Q: What surface does this minibinder cover on its target, the 4a-hydroxytetrahydrobiopterin dehydratase of Marinagarivorans algicola?

A: A mostly helical patch, where alanine, valine, leucine and isoleucine side chains lie among charged and polar ones. All structures and binding effects here come from computation, not from measurement.

Q: These are the sequences.

Target: MTLADQHCLPCGRNGQALTSSELSQALVELPSWDCIAGNAPKLECTYHFENFSEALAFTNAVGVLAEQYQHHPTLAVAWGQVRVQWWTHNIQNIHHADVVMAAKTQRIYNRLAPHAVR

Starting binder, 73 residues: GPASRSSAYTAYARSMIENIDEMPESQFRAFLAAFLIDADDPDRKMERWVRAFKAGPEGRREARRELREELAQ

Predicted structure:
């Protein structure tokens, strides 16, 4: 079972932020993602595309995902790139749900970008 | 846990499905990649629907019909 297949609210956890150990373990499975430290730590990845139209299409696909799971990211779209940040506003931190959503975001990208796989 | 989809998601996904004739192929592929996020055999389903989409108006009509059925499940 991959991270992308997990539930956003895993069994045995309440609404707590991930520990540093848990986050480090999750990031091994998400090599393109970083934790952006600060008062409200966030998971972040920037994806690249050949043009603005493809970047916008990916942004909308992440929107579909966000509505499906009722958990919403920060998205910044520019020509040829989309920056995606997942975090949980209620706790001002990273929850397991954010890791699951990051993994699902990566799955969308992998399905769209066979030319960008390197 | 419950498996029901939210009404916001259903409305958004239905709007996309009903407007596939207005989409470039890249937008349709991106929609499918997200729509099939948890589906069994998503690559085969994507290939089939993209092929239908590219076949022209009749293919797009058939894809829309099948996508409506998939959303209803």
């Amino acid at each position: 079972m991959t991270l992308a297949d997990q539930h956003c609210l895993p069994c045995g956890r309440n609404g707590q932020a991930l520990t540093s150990s848990e986050l480090s373990q999750a990031l091994v499975e998400l090599p393109s993602w970083d934790c952006i430290a600060g008062n409200a730590p966030k998971l972040e990845c920037t994806y690249h595309f050949e043009n603005f139209s493809e970047a916008l299409a990916f942004t909308n696909a992440v929107g579909v995902l966000a509505e499906q799971y009722q958990h919403h990211p920060t998205l910044a779209v520019a020509w040829g790139q989309v920056r995606v940040q997942w975090w949980t506003h209620n706790i001002q931190n990273i929850h397991h749900a954010d890791v699951v959503m990051a993994a699902k975001t990566q799955r969308i990208y992998n399905r769209l970008a066979p030319h960008a796989v390197r | 846990g419950p498996a029901s989809r939210s009404s916001a998601y259903t409305a958004y996904a239905r709007s996309m499905i009903e407007n596939i004739d207005e989409m470039p192929e890249s937008q349709f592929r991106a929609f499918l990649a997200a729509f099939l996020i948890d589906a069994d055999d998503p690559d085969r389903k994507m290939e089939r629907w993209v092929r239908a989409f590219k076949a022209g108006p009749e293919g797009r009509r058939e894809a829309r019909r099948e996508l409506r059925e998939e959303l209803a499940q």

Each round mutates the best design so far and is compared with it. What does S26V do in the first?

A: Ser26, in the binder's second helix, only grazes the target's Glu54 and Ala57. With valine, the design is predicted to bind better, so S26V is kept. Val26 packs against Glu54, probably offering more nonpolar surface to that side chain's carbon stem.

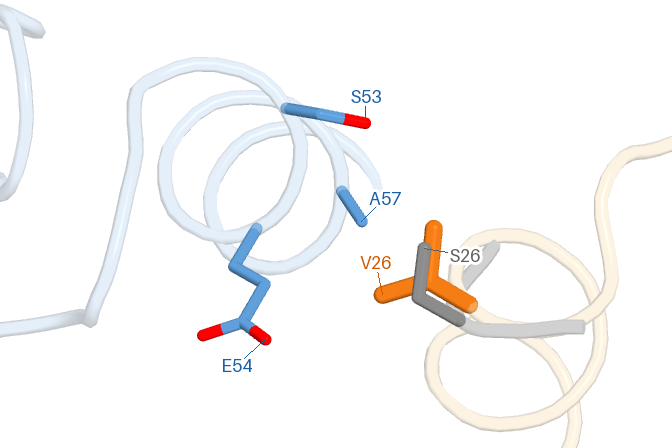
S26V near the target's Ser53, Glu54 and Ala57, with the old side chain gray, the new one orange and target residues blue. The close-ups each come from a single predicted structure, whose polar contacts are dashed; the text goes by what most predictions agree on, which may be fewer bonds.

Q: What about V26I+A34E?

A: Val26 rests on the target's Glu54, and Ala34, in the same helix, on its Ala61, Val64 and Ile108. The pair is predicted to bind worse. Ile26 adds the target's Leu112, while Glu34 trades Ala61 for Leu65, and the binder's Ser6 loses its hydrogen bond to the target's Gln70. A charge among nonpolar residues may be costly, but neither mutation is isolated.

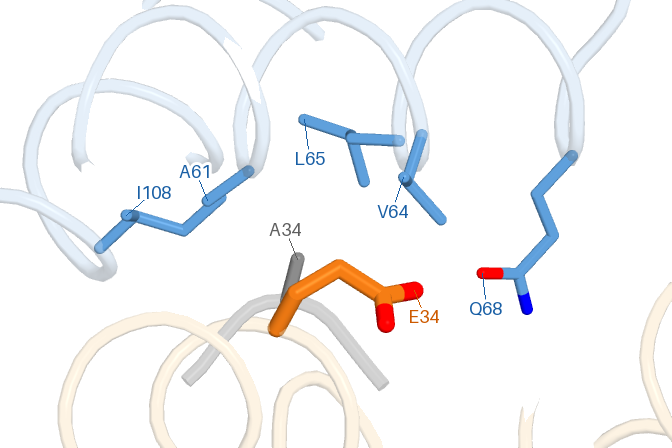
A34E with the target's Ala61, Val64, Leu65, Gln68 and Ile108.

Q: And A34I alone?

A: This replaces the same methyl group against the target's Ala61, Val64 and Ile108, and the design is predicted to bind worse. Ile34 keeps those partners and adds Leu65, yet the binder's Ser6 shifts from the target's Gln70 to Gln68, and its Tyr9 leaves Glu67. Glutamate came with similar losses, suggesting that bulk here displaces the binder whatever the charge.

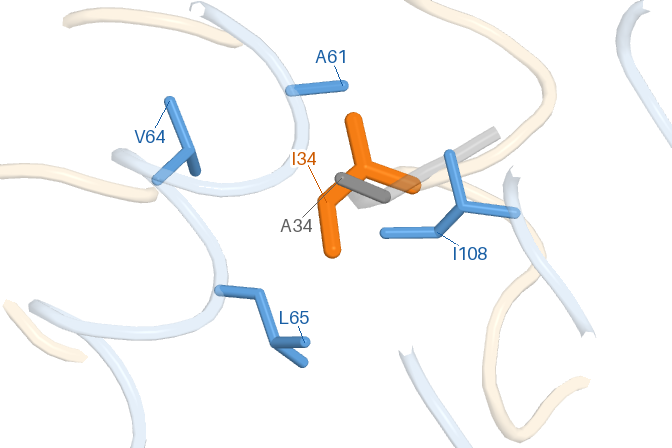
A34I among the target's Ala61, Val64, Leu65 and Ile108.

Q: What happens with I37F?

A: Ile37, in the loop after the second helix, lies against the target's Leu65, Lys104 and Arg107, with a backbone hydrogen bond to Arg107. Phenylalanine is predicted to bind much worse. The ring also reaches Ala4 and Ile108, but the backbone bond moves to Arg111, and the binder's Asp38 loses its salt bridge with Lys104. Accommodating the ring seems to shift the loop.

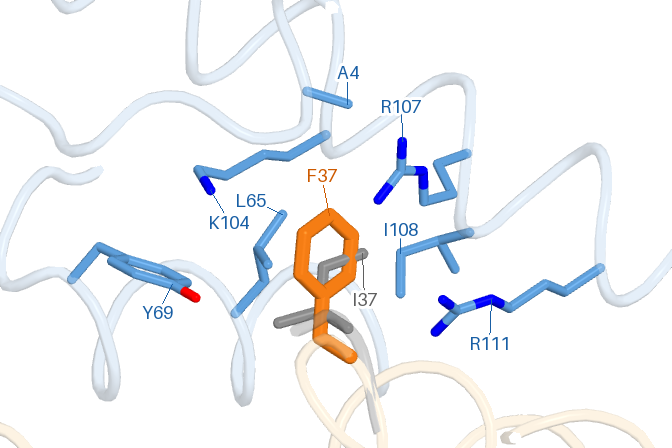
I37F with the target's Ala4, Leu65, Lys104, Arg107, Ile108 and Arg111.

Q: How does F31V+A33W fare?

A: Both are in the second helix. Phe31 brushes the target's Val64, while Ala33 nestles against its Ile108, Arg111 and Leu112, with a backbone hydrogen bond to Arg111. This design is predicted to bind much worse, and no reliable bound arrangement emerges. Tryptophan may not fit, though losing Phe31 could also weaken the binder's fold.

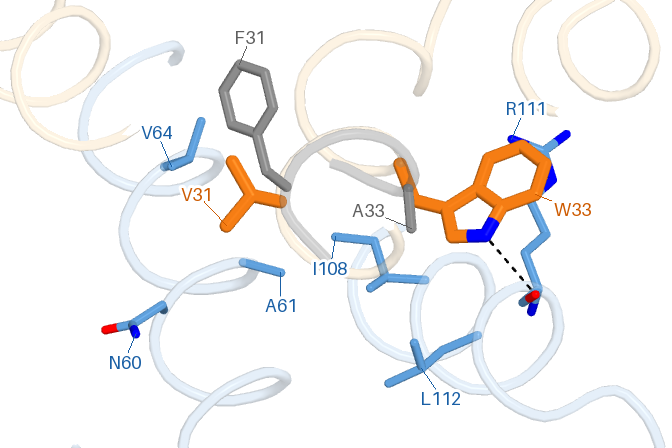
F31V+A33W near the target's Val64, Ile108, Arg111 and Leu112.

Q: Next is Y9D+A33R.

A: Tyr9, in the first helix, covers the target's Val64, Glu67 and Gln68, and Ala33 sits by its Ile108, Arg111 and Leu112. Together the mutations are predicted to bind much worse. Asp9 makes only glancing contact. Arg33 hydrogen-bonds to Arg111's backbone, but loses Ile108 and brings positive charges together. Lost aromatic packing and charge repulsion could each contribute.

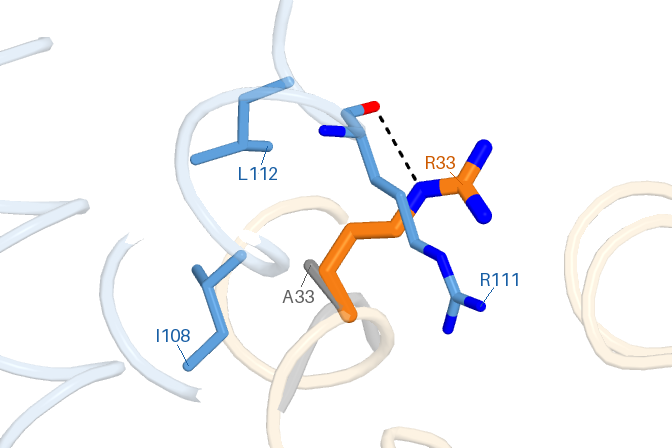
A33R beside the target's Ile108, Arg111 and Leu112.

Q: And Y12T+A33D?

A: Tyr12, in the first helix, touches the target's Val64, and Ala33 again starts against its Ile108, Arg111 and Leu112. The combination is predicted to bind much worse, with no dependable placement on the target. Aspartate could in principle pair with Arg111, but burying its charge may cost more, and threonine is a poor helix former. Their effects can't be separated.

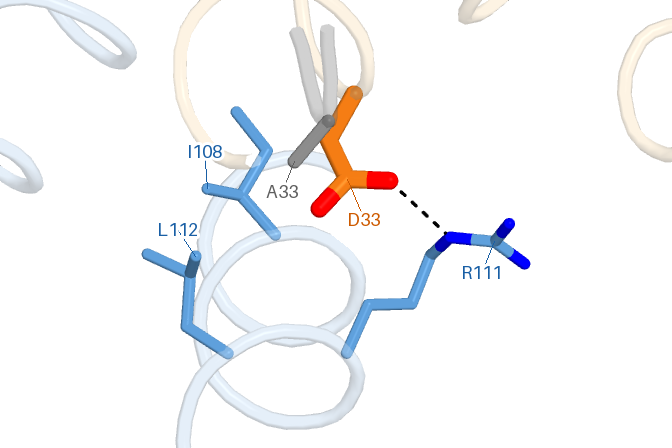
A33D beside the target's Ile108, Arg111 and Leu112.

Q: What does D43P do?

A: Asp43, in the binder's third helix, has no lasting contact with the target. The proline version is predicted to bind about the same and isn't kept. Pro43 has no steady partner either, and its position near the start of the helix may be why the rigid ring is tolerated.

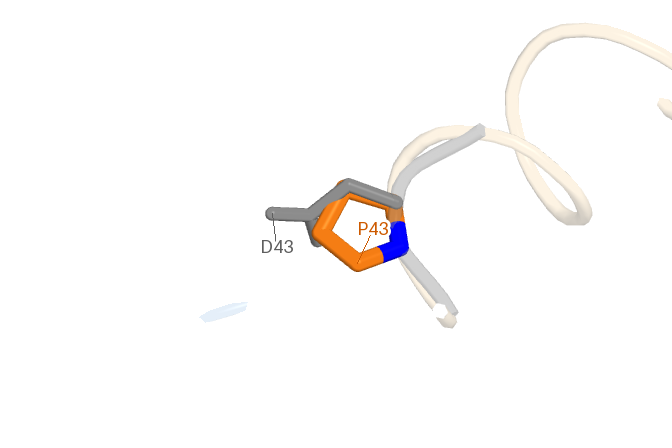
D43P, with no target residue close enough to draw.

Q: How about Y12L+E62Q?

A: Tyr12 leans on the target's Val64, while the binder's Glu62, in its fourth helix, has no steady target partner. This pair is predicted to bind better, and both join S26V. Leu12 packs against Val64 and Glu67, whereas Gln62 stays out of the interface. Leucine suits a helix and may fit this surface more closely, but removing a charge at 62 could matter too.

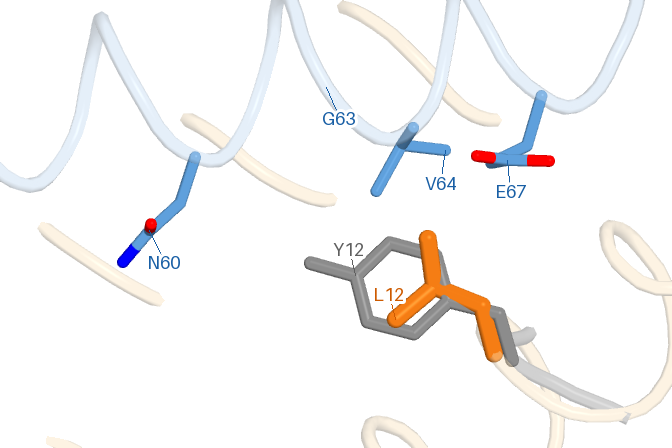
Y12L near the target's Asn60, Gly63, Val64 and Glu67.

Q: What comes of A30G+L36D?

A: In the second helix, Ala30 contacts the target's Ala57 and Leu112, and Leu36 makes a backbone hydrogen bond to its Arg111. The result is predicted to bind much worse, and its position on the target is uncertain. Glycine removes a packing methyl, and both new residues tend to loosen helices, so either might unsettle this one.

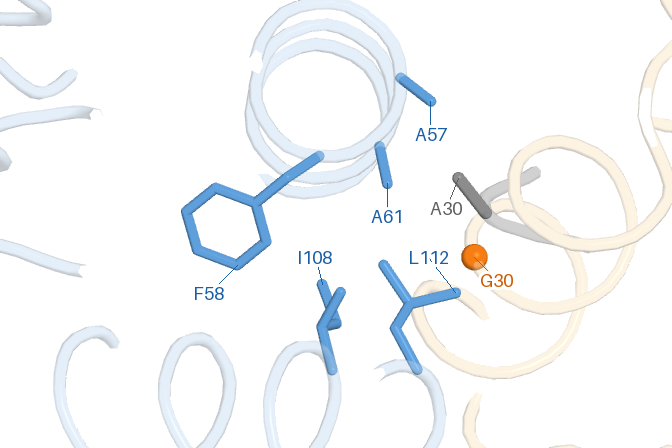
A30G with the target's Ala57, Phe58, Ala61, Ile108 and Leu112.

Q: And A33Q by itself?

A: Ala33 has its packing against the target's Ile108, Arg111 and Leu112, plus the backbone bond to Arg111. Glutamine is predicted to bind much worse. It loses Ile108 and that bond, and the binder's Leu36 and Ile37 lose their backbone bonds to Arg111 and Arg107. A longer side chain apparently holds this whole stretch away from the target.

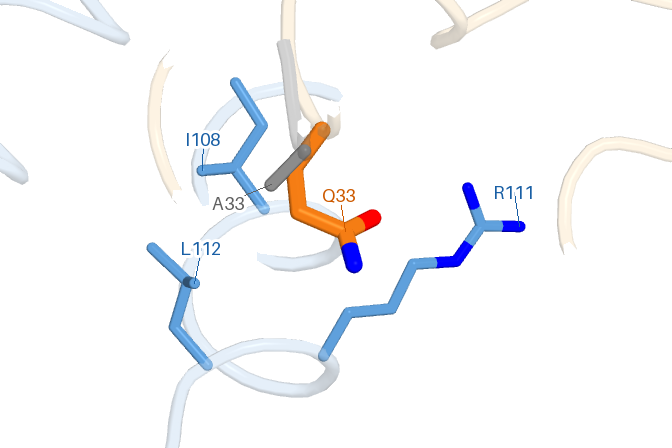
A33Q beside the target's Ile108, Arg111 and Leu112.

Q: What about A30L+I37L?

A: Ala30 meets the target's Ala57 and Leu112, and Ile37 its Leu65, Lys104 and Arg107. With both leucines, the design is predicted to bind worse. Leu30 adds Phe58, and the binder's Asp43 gains a salt bridge with the target's Arg111. However, Leu37 loses Leu65 and the backbone bond to Arg107, and the binder's Ala33 loses its bond to Arg111. The helix probably sits differently, through either mutation or both.

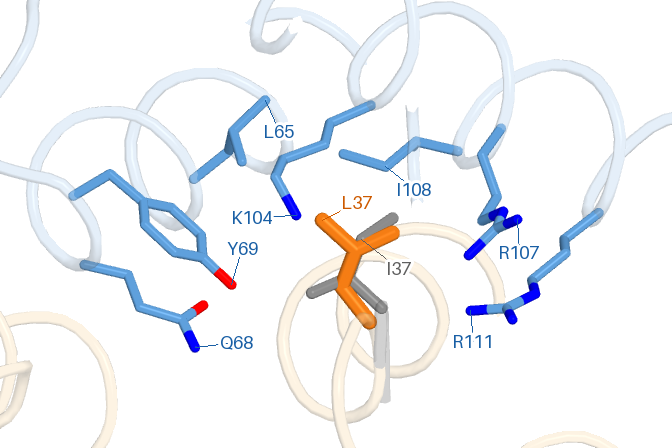
I37L with the target's Leu65, Lys104, Arg107 and Ile108.

Q: How does Q27V+R29M turn out?

A: Both sit in the second helix, where Gln27 skims the target's Ala57 and Asn60, and Arg29 its Leu112. The design is predicted to bind much worse. Val27 still grazes Ala57, and Met29 packs against the target's His115. These small contact changes don't explain so large a drop.

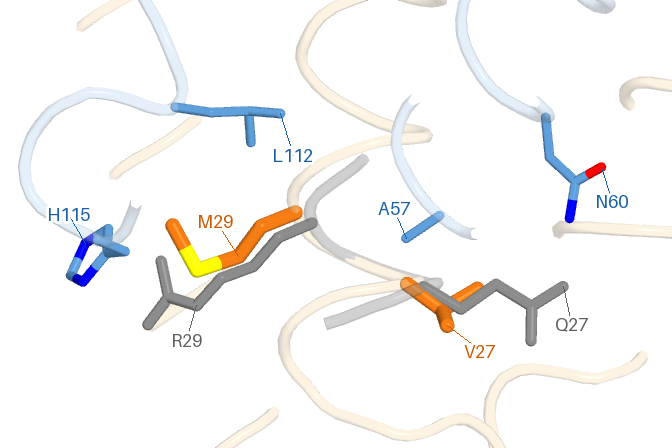
Q27V+R29M near the target's Ala57, Asn60, Leu112 and His115.

Q: And M16Y?

A: Met16, in the first helix, makes only faint contact with the target's Val64. Tyrosine is predicted to bind better, and it is carried forward. Tyr16 packs against Val64, although the binder's Val26 gives up a contact with the target's Ala57. The broad ring likely covers the nonpolar valine more fully.

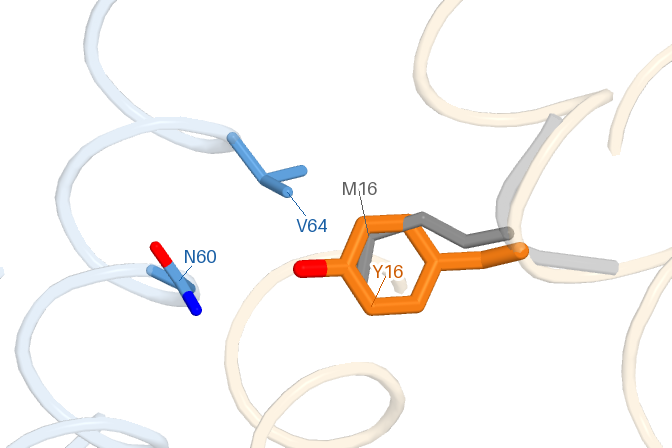
M16Y near the target's Asn60 and Val64.

Q: What does I37W give?

A: Ile37 still rests on the target's Leu65, Lys104 and Arg107, with its backbone bonded to Arg107. The tryptophan variant is predicted to bind much worse. No trustworthy complex emerges, so its contacts are unknown, but the ring may be too large for this space.

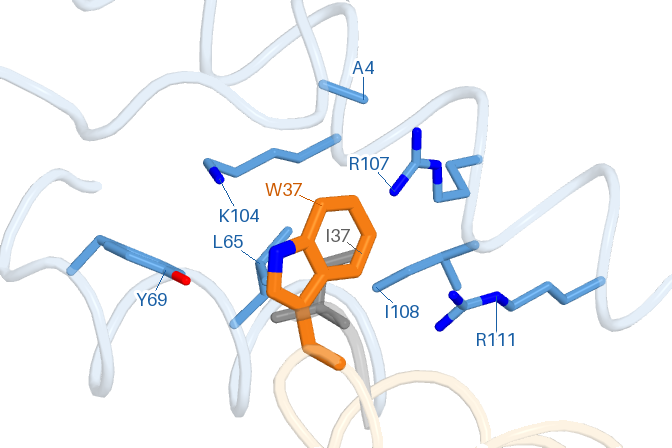
I37W with the target's Leu65, Tyr69, Lys104, Arg107 and Ile108.

Q: And I37Y?

A: It replaces that same isoleucine against the target's Leu65, Lys104 and Arg107, and is predicted to bind worse. Tyr37 adds Tyr69 and Ile108 and hydrogen-bonds to the backbone of the target's Ala4, which may partly compensate for its bulk. As with phenylalanine, though, the backbone bond switches to Arg111 and the binder's Asp38 loses its salt bridge. The binder's Ala33 and Ala34 also leave Ile108.

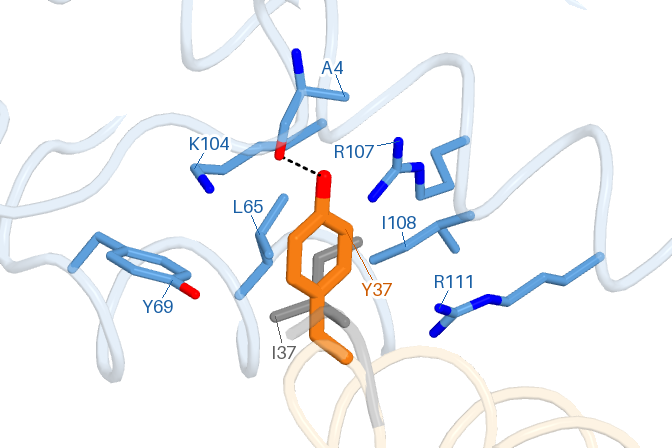
I37Y with the target's Ala4, Leu65, Tyr69, Lys104, Ile108 and Arg111.

Q: What about A33I?

A: Ala33 is still tucked against the target's Ile108, Arg111 and Leu112, its backbone bonded to Arg111. With isoleucine, the design is predicted to bind worse. Ile33 keeps the packing partners, but the backbone bonds from binder positions 33, 36 and 37 disappear, as with glutamine. Nonpolar character may soften the penalty, yet size seems to be the shared problem.

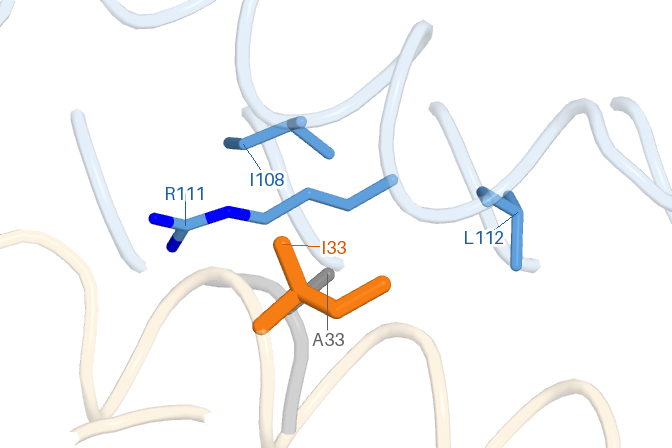
A33I beside the target's Ile108, Arg111 and Leu112.

Q: Which design is best overall?

A: The one carrying Y12L+M16Y+S26V+E62Q. It is predicted to bind much better than the start, and its modelled interface is confident.

Final binder: GPASRSSAYTALARSYIENIDEMPEVQFRAFLAAFLIDADDPDRKMERWVRAFKAGPEGRRQARRELREELAQ

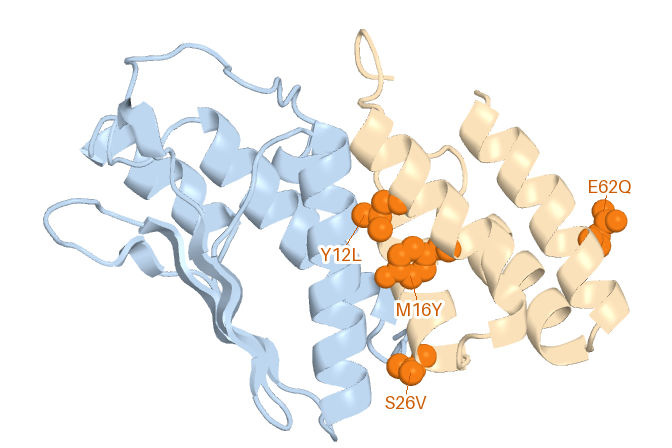
The final complex, with the target pale blue, the binder pale orange and the side chains that differ from the start as orange spheres.

Q: So what does this target want from a binder?

A: The predictions favor small side chains where the second helix lies closest, especially Ala33 against the target's Ile108, Arg111 and Leu112, and Ala34 against its Ala61, Val64 and Ile108. Ala30 also looks worth keeping, though it was only changed in pairs. At 37 they favor isoleucine over aromatic rings. These choices seem to preserve the backbone bonds to the target's Arg107 and Arg111, and the salt bridge from the binder's Asp38 to its Lys104.

Around that center, they favor nonpolar packing where contact was faint: Val26 on the target's Glu54 and Tyr16 on its Val64. The binder's Tyr9 and Leu12 cover Val64 and Glu67, although Leu12's benefit is not separated from Gln62's, and its Ser6 hydrogen-bonds to the target's Gln70.

They argue against bulk or charge at 33 and 34, and against rings at 37. Extra contacts there repeatedly come with worse predicted binding when existing hydrogen bonds are lost.